# A minibinder on the sheet and helices of a Tc1-like transposase domain

The surface covered by this 72-residue minibinder combines several strands, neighbouring loops and short helices, with greasy side chains among polar ones. It belongs to a Tc1-like transposase DDE domain-containing protein from Gammaproteobacteria. Every structure and binding outcome here is computed, not measured.

Target sequence: MGLDNVDVWFQDEARFGQQNTTTRLWAKRGSRSRAVKQQQFEYAYLFGSVCPARGIGEALVVPRVNKDTMVEHLKQISTATEKGRHAVVIMDGASWHTDDIAEQFSNVSTIKLPPYSPELNPIEQVWSWLRQHYLANQSFTDYDDIVAKICAAWNRFLDSSKRVTKMCSRRWIELTS

Starting binder: QDEREERRIELAIQLMKTAEEQAKKSKNSIEAYAGVLSFVLPIFDPFNPGAIKKDPRIREMVQRMEDAIKEQ

In silico complex, binder last:
């Protein structure tokens, strides 16, 4: 196994959605009572990973974050990894995982970043891009609409492998300055 | 100038230590070591060409991981 046979992936989860602001604020002063703001939210979670060296990415849009969803996402990475190569997936400590989360995939390993190190994970720039260029100021009609718009945004991000490589590489440099 | 460079080197050391410890425990420790070696340098090298590779603490960690890879 040589160093040239490893693909490095950066992974994270992001939440996308819409707050329906039907706000009823009222406060009740008591020993255990407090003002409650009523909000209705429609959310979807995006498990996303990018491999900057190859200019590719994988994504999974789900209603909840959990271990099973993370395993399905790692399966995407395992499948995307060419025969004879190994994927090392860099993730933050807030991700759903046990030390054995990738155990079933012979070609995948995971490494957790130190806490509070978002500047080290270039996928944060991907989230910013999705929010700024496609999802900003969107009104969503329902959950299915949120999912459709996230998927469209992700696929648009991936339309250029050169964009994926350049954005993640440039963001890494900018983050370390 | 030197303070900025030292902070980057210290961040690289912290990242390398944490990542090496995890890679050591991995089912695929050799591949994990290779991954660790592959991701730290691209983060820091463009600002500190050669500097991160010359730091004796980083070189020691790199040597340990390279030796482990070779022994397999």
């Amino acid at each position: 196994m040589g160093l040239d046979n490893v693909d490095v992936w950066f992974q994270d989860e992001a939440r996308f959605g819409q707050q329906n602001t039907t706000t009823r604020l009222w406060a009740k002063r008591g020993s255990r009572s407090r003002a409650v703001k009523q909000q209705q939210f429609e959310y979807a979670y995006l498990f996303g990973s990018v491999c900057p060296a190859r200019g590719i990415g994988e994504a999974l849009v789900v209603p909840r974050v959990n271990k099973d969803t993370m395993v399905e996402h790692l399966k995407q990475i395992s499948t995307a990894t060419e025969k004879g190569r190994h994927a090392v997936v860099i993730m933050d400590g807030a991700s759903w995982h046990t030390d054995d989360i990738a155990e079933q995939f012979s070609n995948v390993s995971t490494i957790k970043l130190p806490p509070y190190s978002p500047e080290l994970n270039p996928i944060e720039q991907v989230w910013s891009w999705l929010r700024q260029h496609y999802l900003a100021n969107q009104s969503f009609t329902d959950y299915d609409d949120i999912v459709a718009k996230i998927c469209a945004a992700w696929n648009r991000f991936l339309d250029s492998s050169k964009r994926v490589t350049k954005m993640c590489s440039r963001r890494w440099i900018e983050l370390t300055s | 100038q030197d303070e900025r460079e030292e902070r980057r080197i210290e961040l690289a050391i912290q990242l390398m230590k944490t990542a090496e410890e995890q890679a050591k425990k991995s089912k695929n420790s050799i591949e994990a070591y290779a991954g660790v070696l592959s991701f730290v340098l691209p983060i820091f090298d463009p600002f500190n060409p050669g500097a991160i590779k010359k730091d004796p603490r980083i070189r020691e960690m790199v040597q340990r991981m390279e030796d482990a890879i070779k022994e397999q």

Each design mutates the incumbent, the best binder so far, and is compared with it. Mutations are always in the binder, and three-letter residue names belong to the target unless marked as the binder's.

## The first helix and its neighbours

The first design changes arginine 8, which grazes the target's Thr176, to tyrosine. Is predicted binding enhanced?

No, it is diminished. The ring packs against Glu119 and Thr176, but the binder's Gln22 loses its packing on Ile111 and Lys112. Giving up a positive charge near Glu119 may also cost something.

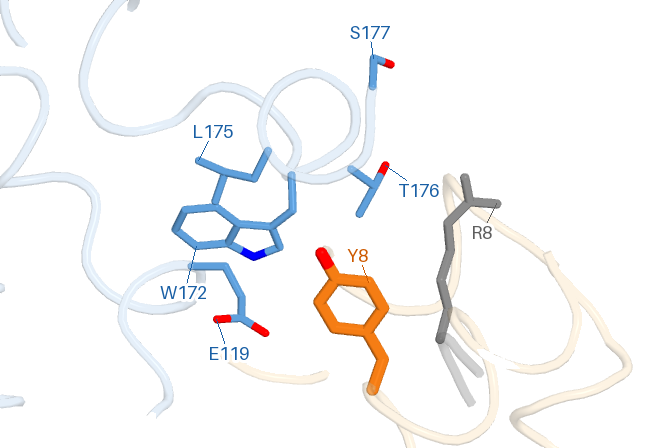
Arginine 8 to tyrosine near Glu119 and Thr176, with the old side chain gray, the new one orange and target residues blue. Dashes in these pictures mark polar contacts in a single prediction; a bond that most other predictions lack is treated as absent in the text.

Glutamine 22 lies against Ile111 and Lys112 and hydrogen-bonds to the latter's backbone. Is predicted binding preserved with glutamine 22 to lysine?

No, it is greatly reduced, and no reliable bound arrangement emerges. This strand edge probably suits a neutral amide, which can both donate and accept hydrogen bonds.

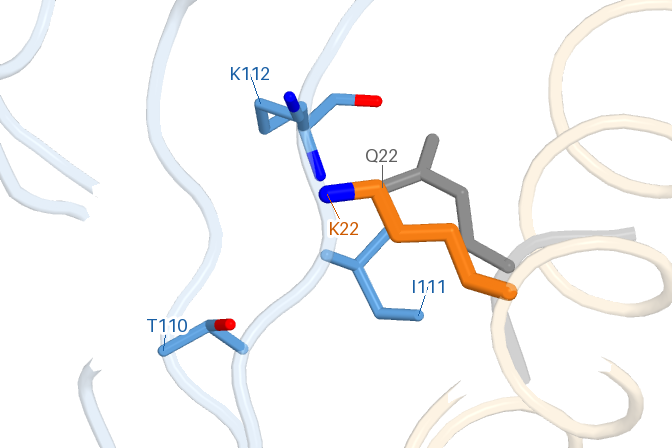
Glutamine 22 to lysine, overlaid on the earlier pose beside Thr110, Ile111 and Lys112.

Isoleucine 43 brushes Leu120 and Trp172, while phenylalanine 47 rests on Thr176. Are isoleucine 43 to valine and phenylalanine 47 to tyrosine together a help, a hindrance or neither?

A predicted hindrance. Valine packs on Trp172, but tyrosine finds no lasting partner, and the binder's Phe39 leaves Val8. Neither mutation can be blamed separately.

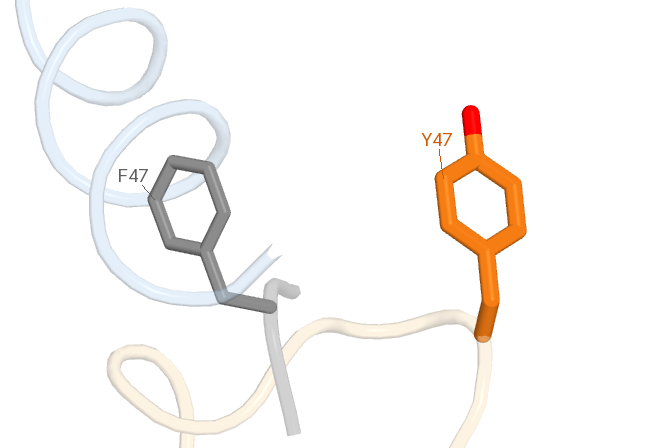
Phenylalanine 47 to tyrosine, with the old binder overlaid on the new pose and no target residue close enough to draw.

Next come glutamine 22 to glutamate, lysine 27 to asparagine, isoleucine 30 to threonine and phenylalanine 39 to tryptophan. The originals respectively hold Ile111 and Lys112, hydrogen-bond to Glu103's backbone, graze Met1, and nestle among Val8, Phe10, Ile90 and Leu113. Should we expect a boost in binding?

No, expect a steep decline. Without a trustworthy pose, crowding by tryptophan and loss of the amide are only suspects.

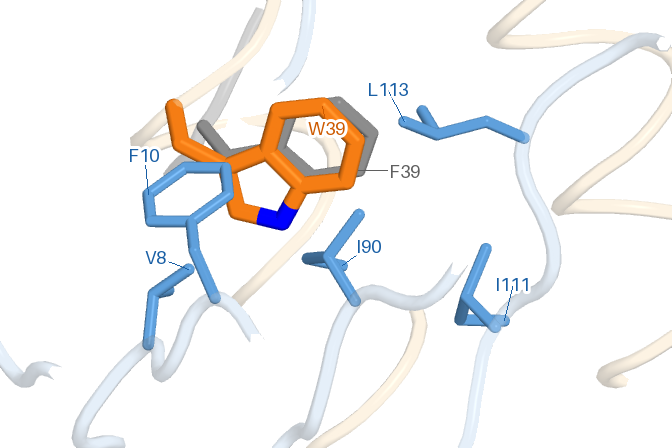
Phenylalanine 39 to tryptophan, overlaid on the earlier pose among Val8, Phe10, Ile90 and Leu113.

Another design combines glutamine 22 to glutamate, at the Lys112 contact, with isoleucine 30 to valine, phenylalanine 47 to leucine and proline 56 to serine. The isoleucine skims Met1, the phenylalanine meets Thr176, and the proline has no regular partner. Would we regret ordering it?

Probably, since predicted binding gets worse. Glutamate sits near the like-charged Asp99, suggesting repulsion, and leucine does not keep the Thr176 contact. The other two positions engage the target no more than before.

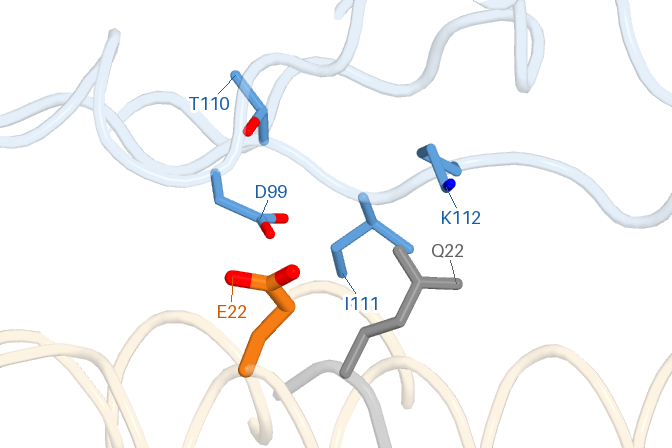
Glutamine 22 to glutamate near Asp99, Ile111 and Lys112.

Asparagine 28 and glutamate 31 both lean on His86, the glutamate also on Met1. Suppose both become glutamine, alongside leucine 11 to isoleucine, where there is no stable contact, and isoleucine 43 to valine, at the fringe of Leu120 and Trp172. Would this be a poorer binder?

Yes, a much poorer one by prediction, with no dependable pose to explain why. Conservative substitutions can be costly in combination. The starting binder remains the incumbent.

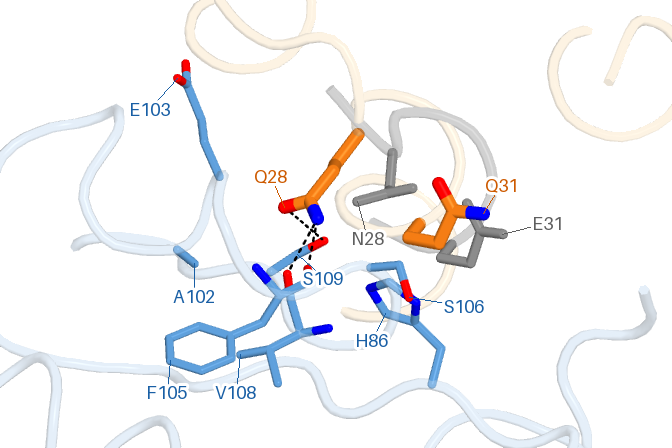
Asparagine 28 and glutamate 31 to glutamine near His86, Ser106 and Ser109.

## Around the loop between the first two helices

Leucine 15, in the first helix, packs against Pro114 and Leu120, and asparagine 28, in the loop, against His86. Do leucine 15 to phenylalanine and asparagine 28 to histidine enhance predicted binding?

Yes, and this design becomes the incumbent. Phenylalanine keeps both partners and adds Ile111 and Leu113, plausibly filling the hydrophobic patch better. Histidine retains His86, packs on Ser106 and hydrogen-bonds to its backbone. Either or both could be responsible.

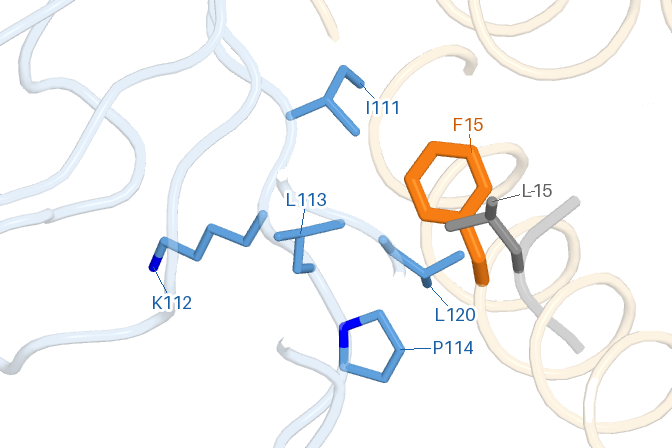
Leucine 15 to phenylalanine among Ile111, Leu113, Pro114 and Leu120.

Serine 26 only just reaches Ser109, while glutamate 31 lies on Met1 and His86. Is predicted binding preserved with serine 26 to proline and glutamate 31 to leucine?

No, it is reduced. Leucine keeps both partners, but proline has none, and the binder shifts, breaking its Gln22 hydrogen bond to Lys112.

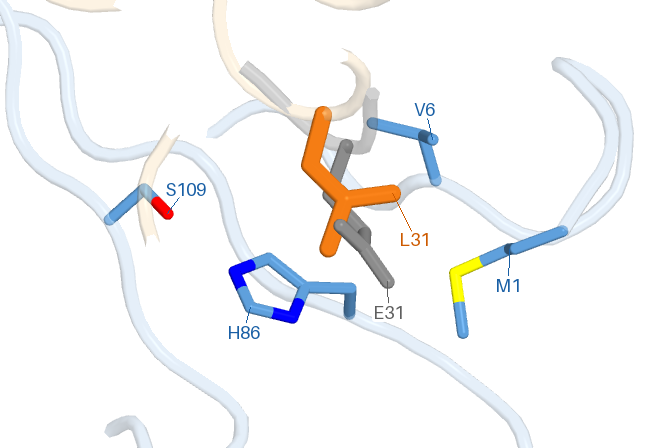
Glutamate 31 to leucine near Met1, Val6 and His86.

What is the verdict on serine 26 to proline, again beside Ser109, paired with leucine 37 to tyrosine, where the leucine packs on Leu3?

A predicted hindrance. Tyrosine loses Leu3, and the binder shifts and loses the same hydrogen bond. The shared proline may distort the loop, although it is never tested alone.

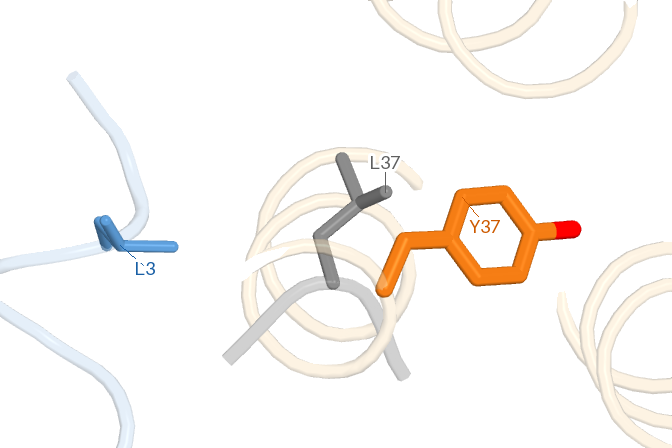
Leucine 37 to tyrosine beside Leu3.

Arginine 4 lightly touches Thr176, as alanine 32 does Val88 and Ile111. Should we expect arginine 4 to glutamine and alanine 32 to glutamine to boost binding?

No, expect essentially no change, so the incumbent stays. The binder's Gln4 has no lasting contact, while its Gln32 packs on Ser109 and Ile111 and hydrogen-bonds to Thr110's backbone. Losses may offset this, since its His28 gives up the Ser106 hydrogen bond and its Val36 leaves Ile111.

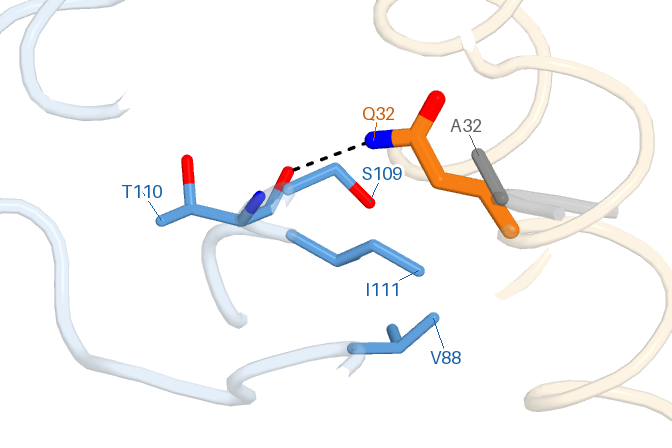
Alanine 32 to glutamine near Ser109, Thr110 and Ile111.

Would we regret ordering histidine 28 to glycine, given the ring's contacts with His86 and Ser106?

Probably, as predicted binding worsens. Glycine merely brushes Ser109, and the binder moves, losing its Gln22 hydrogen bond. The histidine appears to help hold this loop in place.

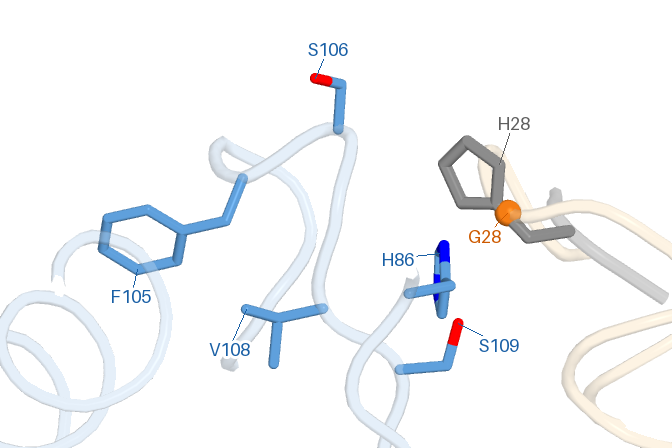
Histidine 28 to glycine near His86, Ser106 and Ser109.

## The second helix and the loop that follows

Proline 46 has no persistent target contact. Suppose the mutation is proline 46 to glutamate. Would the binder become poorer?

No, it is predicted to be better, and becomes the incumbent. Glutamate makes no persistent contact either, though the pose shifts and the binder's Leu11 gains Ser117. Contacts hardly explain the gain; attraction to nearby Arg170 and Arg171, or a freer backbone, might.

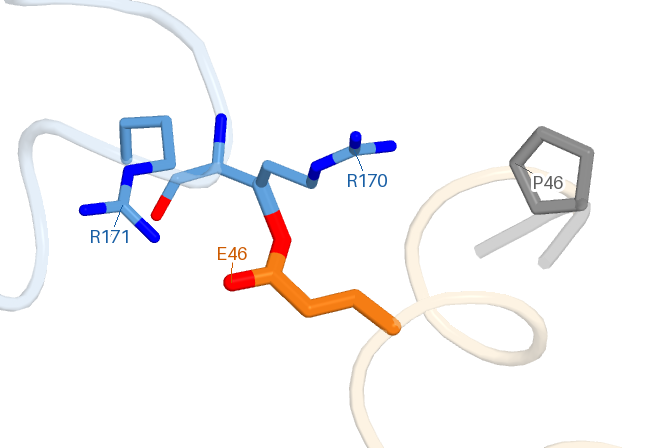
Proline 46 to glutamate near Arg170 and Arg171, with the old binder overlaid on the new pose.

Glycine 35 skims Val6, Val8 and Val88, while lysine 54 has no regular partner. Do glycine 35 to alanine and lysine 54 to arginine enhance predicted binding?

No, it is sharply diminished. Alanine packs on Val88 and arginine stays unengaged, but the binder shifts and its Leu11 loses Ser117 and Leu120. Even a methyl group may wedge the helix away from the sheet, though the pairing leaves this unproven.

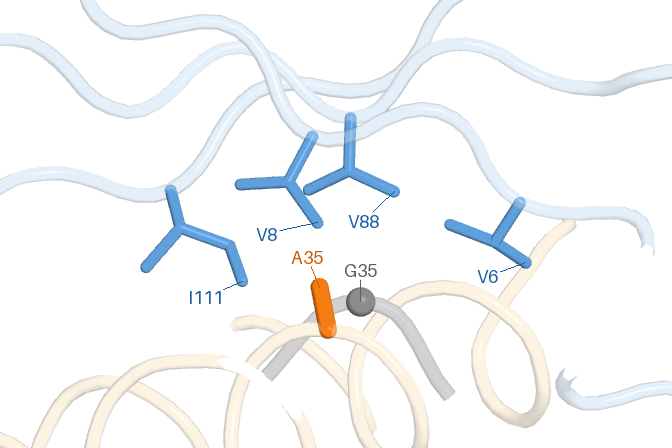
Glycine 35 to alanine facing Val6, Val8 and Val88.

Now take arginine 4 to glutamine, leucine 11 to valine, glutamate 46 to tyrosine and glutamine 72 to arginine. The leucine packs on Ser117, Glu119 and Leu120, the glutamine grazes Met1, and the other two lack stable contacts. Is predicted binding preserved?

No, it falls heavily. Tyrosine packs on Arg171 and Leu175, but the other new residues hold nothing, and the shifted binder loses its Arg7 salt bridge to Glu119. Valine may be too short to replace leucine.

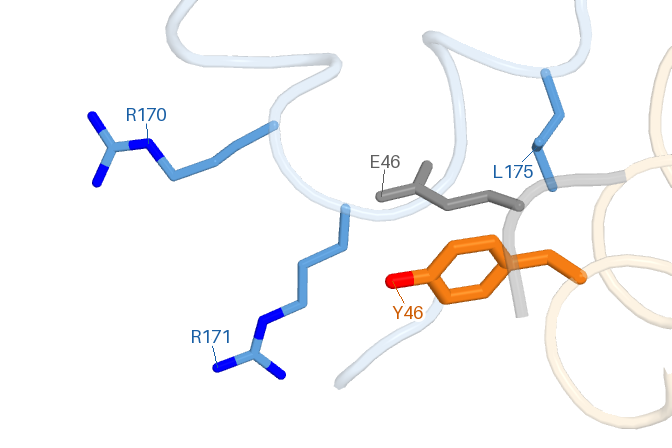
Glutamate 46 to tyrosine near Arg170, Arg171 and Leu175.

Consider threonine 18 to asparagine, leucine 41 to glutamate, proline 42 to methionine and phenylalanine 47 to tyrosine. In the incumbent, the threonine brushes Lys112, the phenylalanine brushes Ile173, and the others have no lasting partners. Help, hindrance or neither?

A predicted help, making this the incumbent. Methionine packs on Val8 and Phe10, tyrosine on Trp172 and Ile173, and in the shifted pose the binder's Ile43 gains packing and a backbone hydrogen bond with Trp172. Asparagine touches the target only lightly, and glutamate has no firm contact. Broader hydrophobic coverage is a plausible cause, and tyrosine's earlier lack of partners suggests that its fit depends on its neighbours.

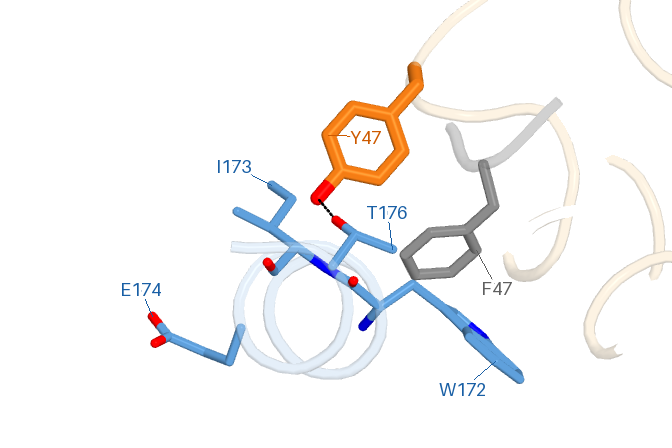
Phenylalanine 47 to tyrosine near Trp172 and Ile173, with the old binder overlaid on the new pose.

Leucine 11 packs on Glu119 and Leu120, glutamine 22 holds Ile111 and Lys112, serine 38 grazes Val8, and glutamate 46 now hydrogen-bonds to Ser169. Should we expect a boost from leucine 11 to alanine, glutamine 22 to phenylalanine, serine 38 to asparagine and glutamate 46 to phenylalanine?

No, expect a large decline, with no credible pose. Removing two hydrogen-bonding side chains and trimming the leucine could all contribute.

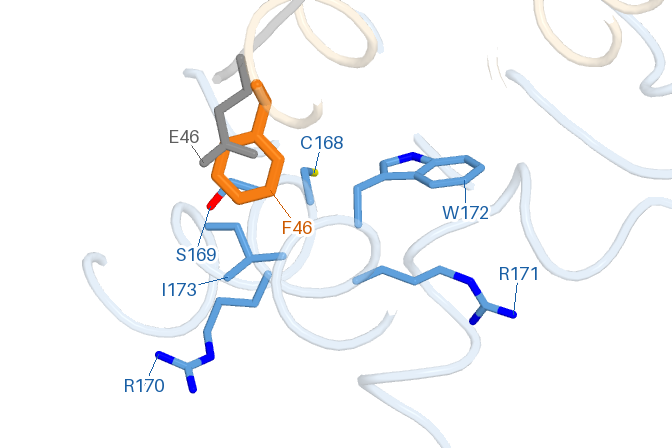
Glutamate 46 to phenylalanine, overlaid on the earlier pose near Ser169, Arg170 and Arg171.

## The interface as a whole

The best design carries the binder residues Phe15, Asn18, His28, Glu41, Met42, Glu46 and Tyr47. It is predicted to bind far better than the start, through a confidently modelled interface.

Final binder: QDEREERRIELAIQFMKNAEEQAKKSKHSIEAYAGVLSFVEMIFDEYNPGAIKKDPRIREMVQRMEDAIKEQ

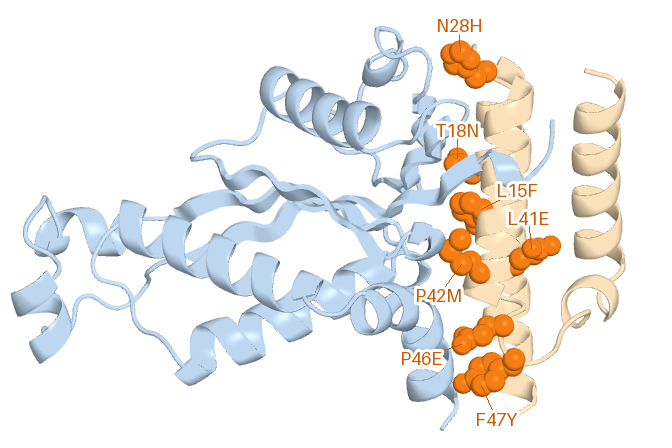
The final complex, with the target pale blue, the binder pale orange and the changed side chains as orange spheres.

The predictions favor a hydrophobic centre. The binder's Leu11, Phe15, Phe39 and Met42 cover the target's Val8, Phe10, Ile90, Ile111, Leu113 and Leu120, while its Ile43, Phe44 and Tyr47 surround Trp172. Around this they favor well-placed polar groups: the binder's Gln22 at the backbone of Lys112, its His28 against His86 and Ser106, its Arg7 paired with Glu119, and its Glu46 near Ser169.

They disfavor lysine at binder position 22, glycine at 28 and tyrosine at 8. Less certainly, because these mutations come in combinations, they argue against other replacements at 22, proline at 26, a smaller side chain at 11, added bulk at 35 and an aromatic ring at 46.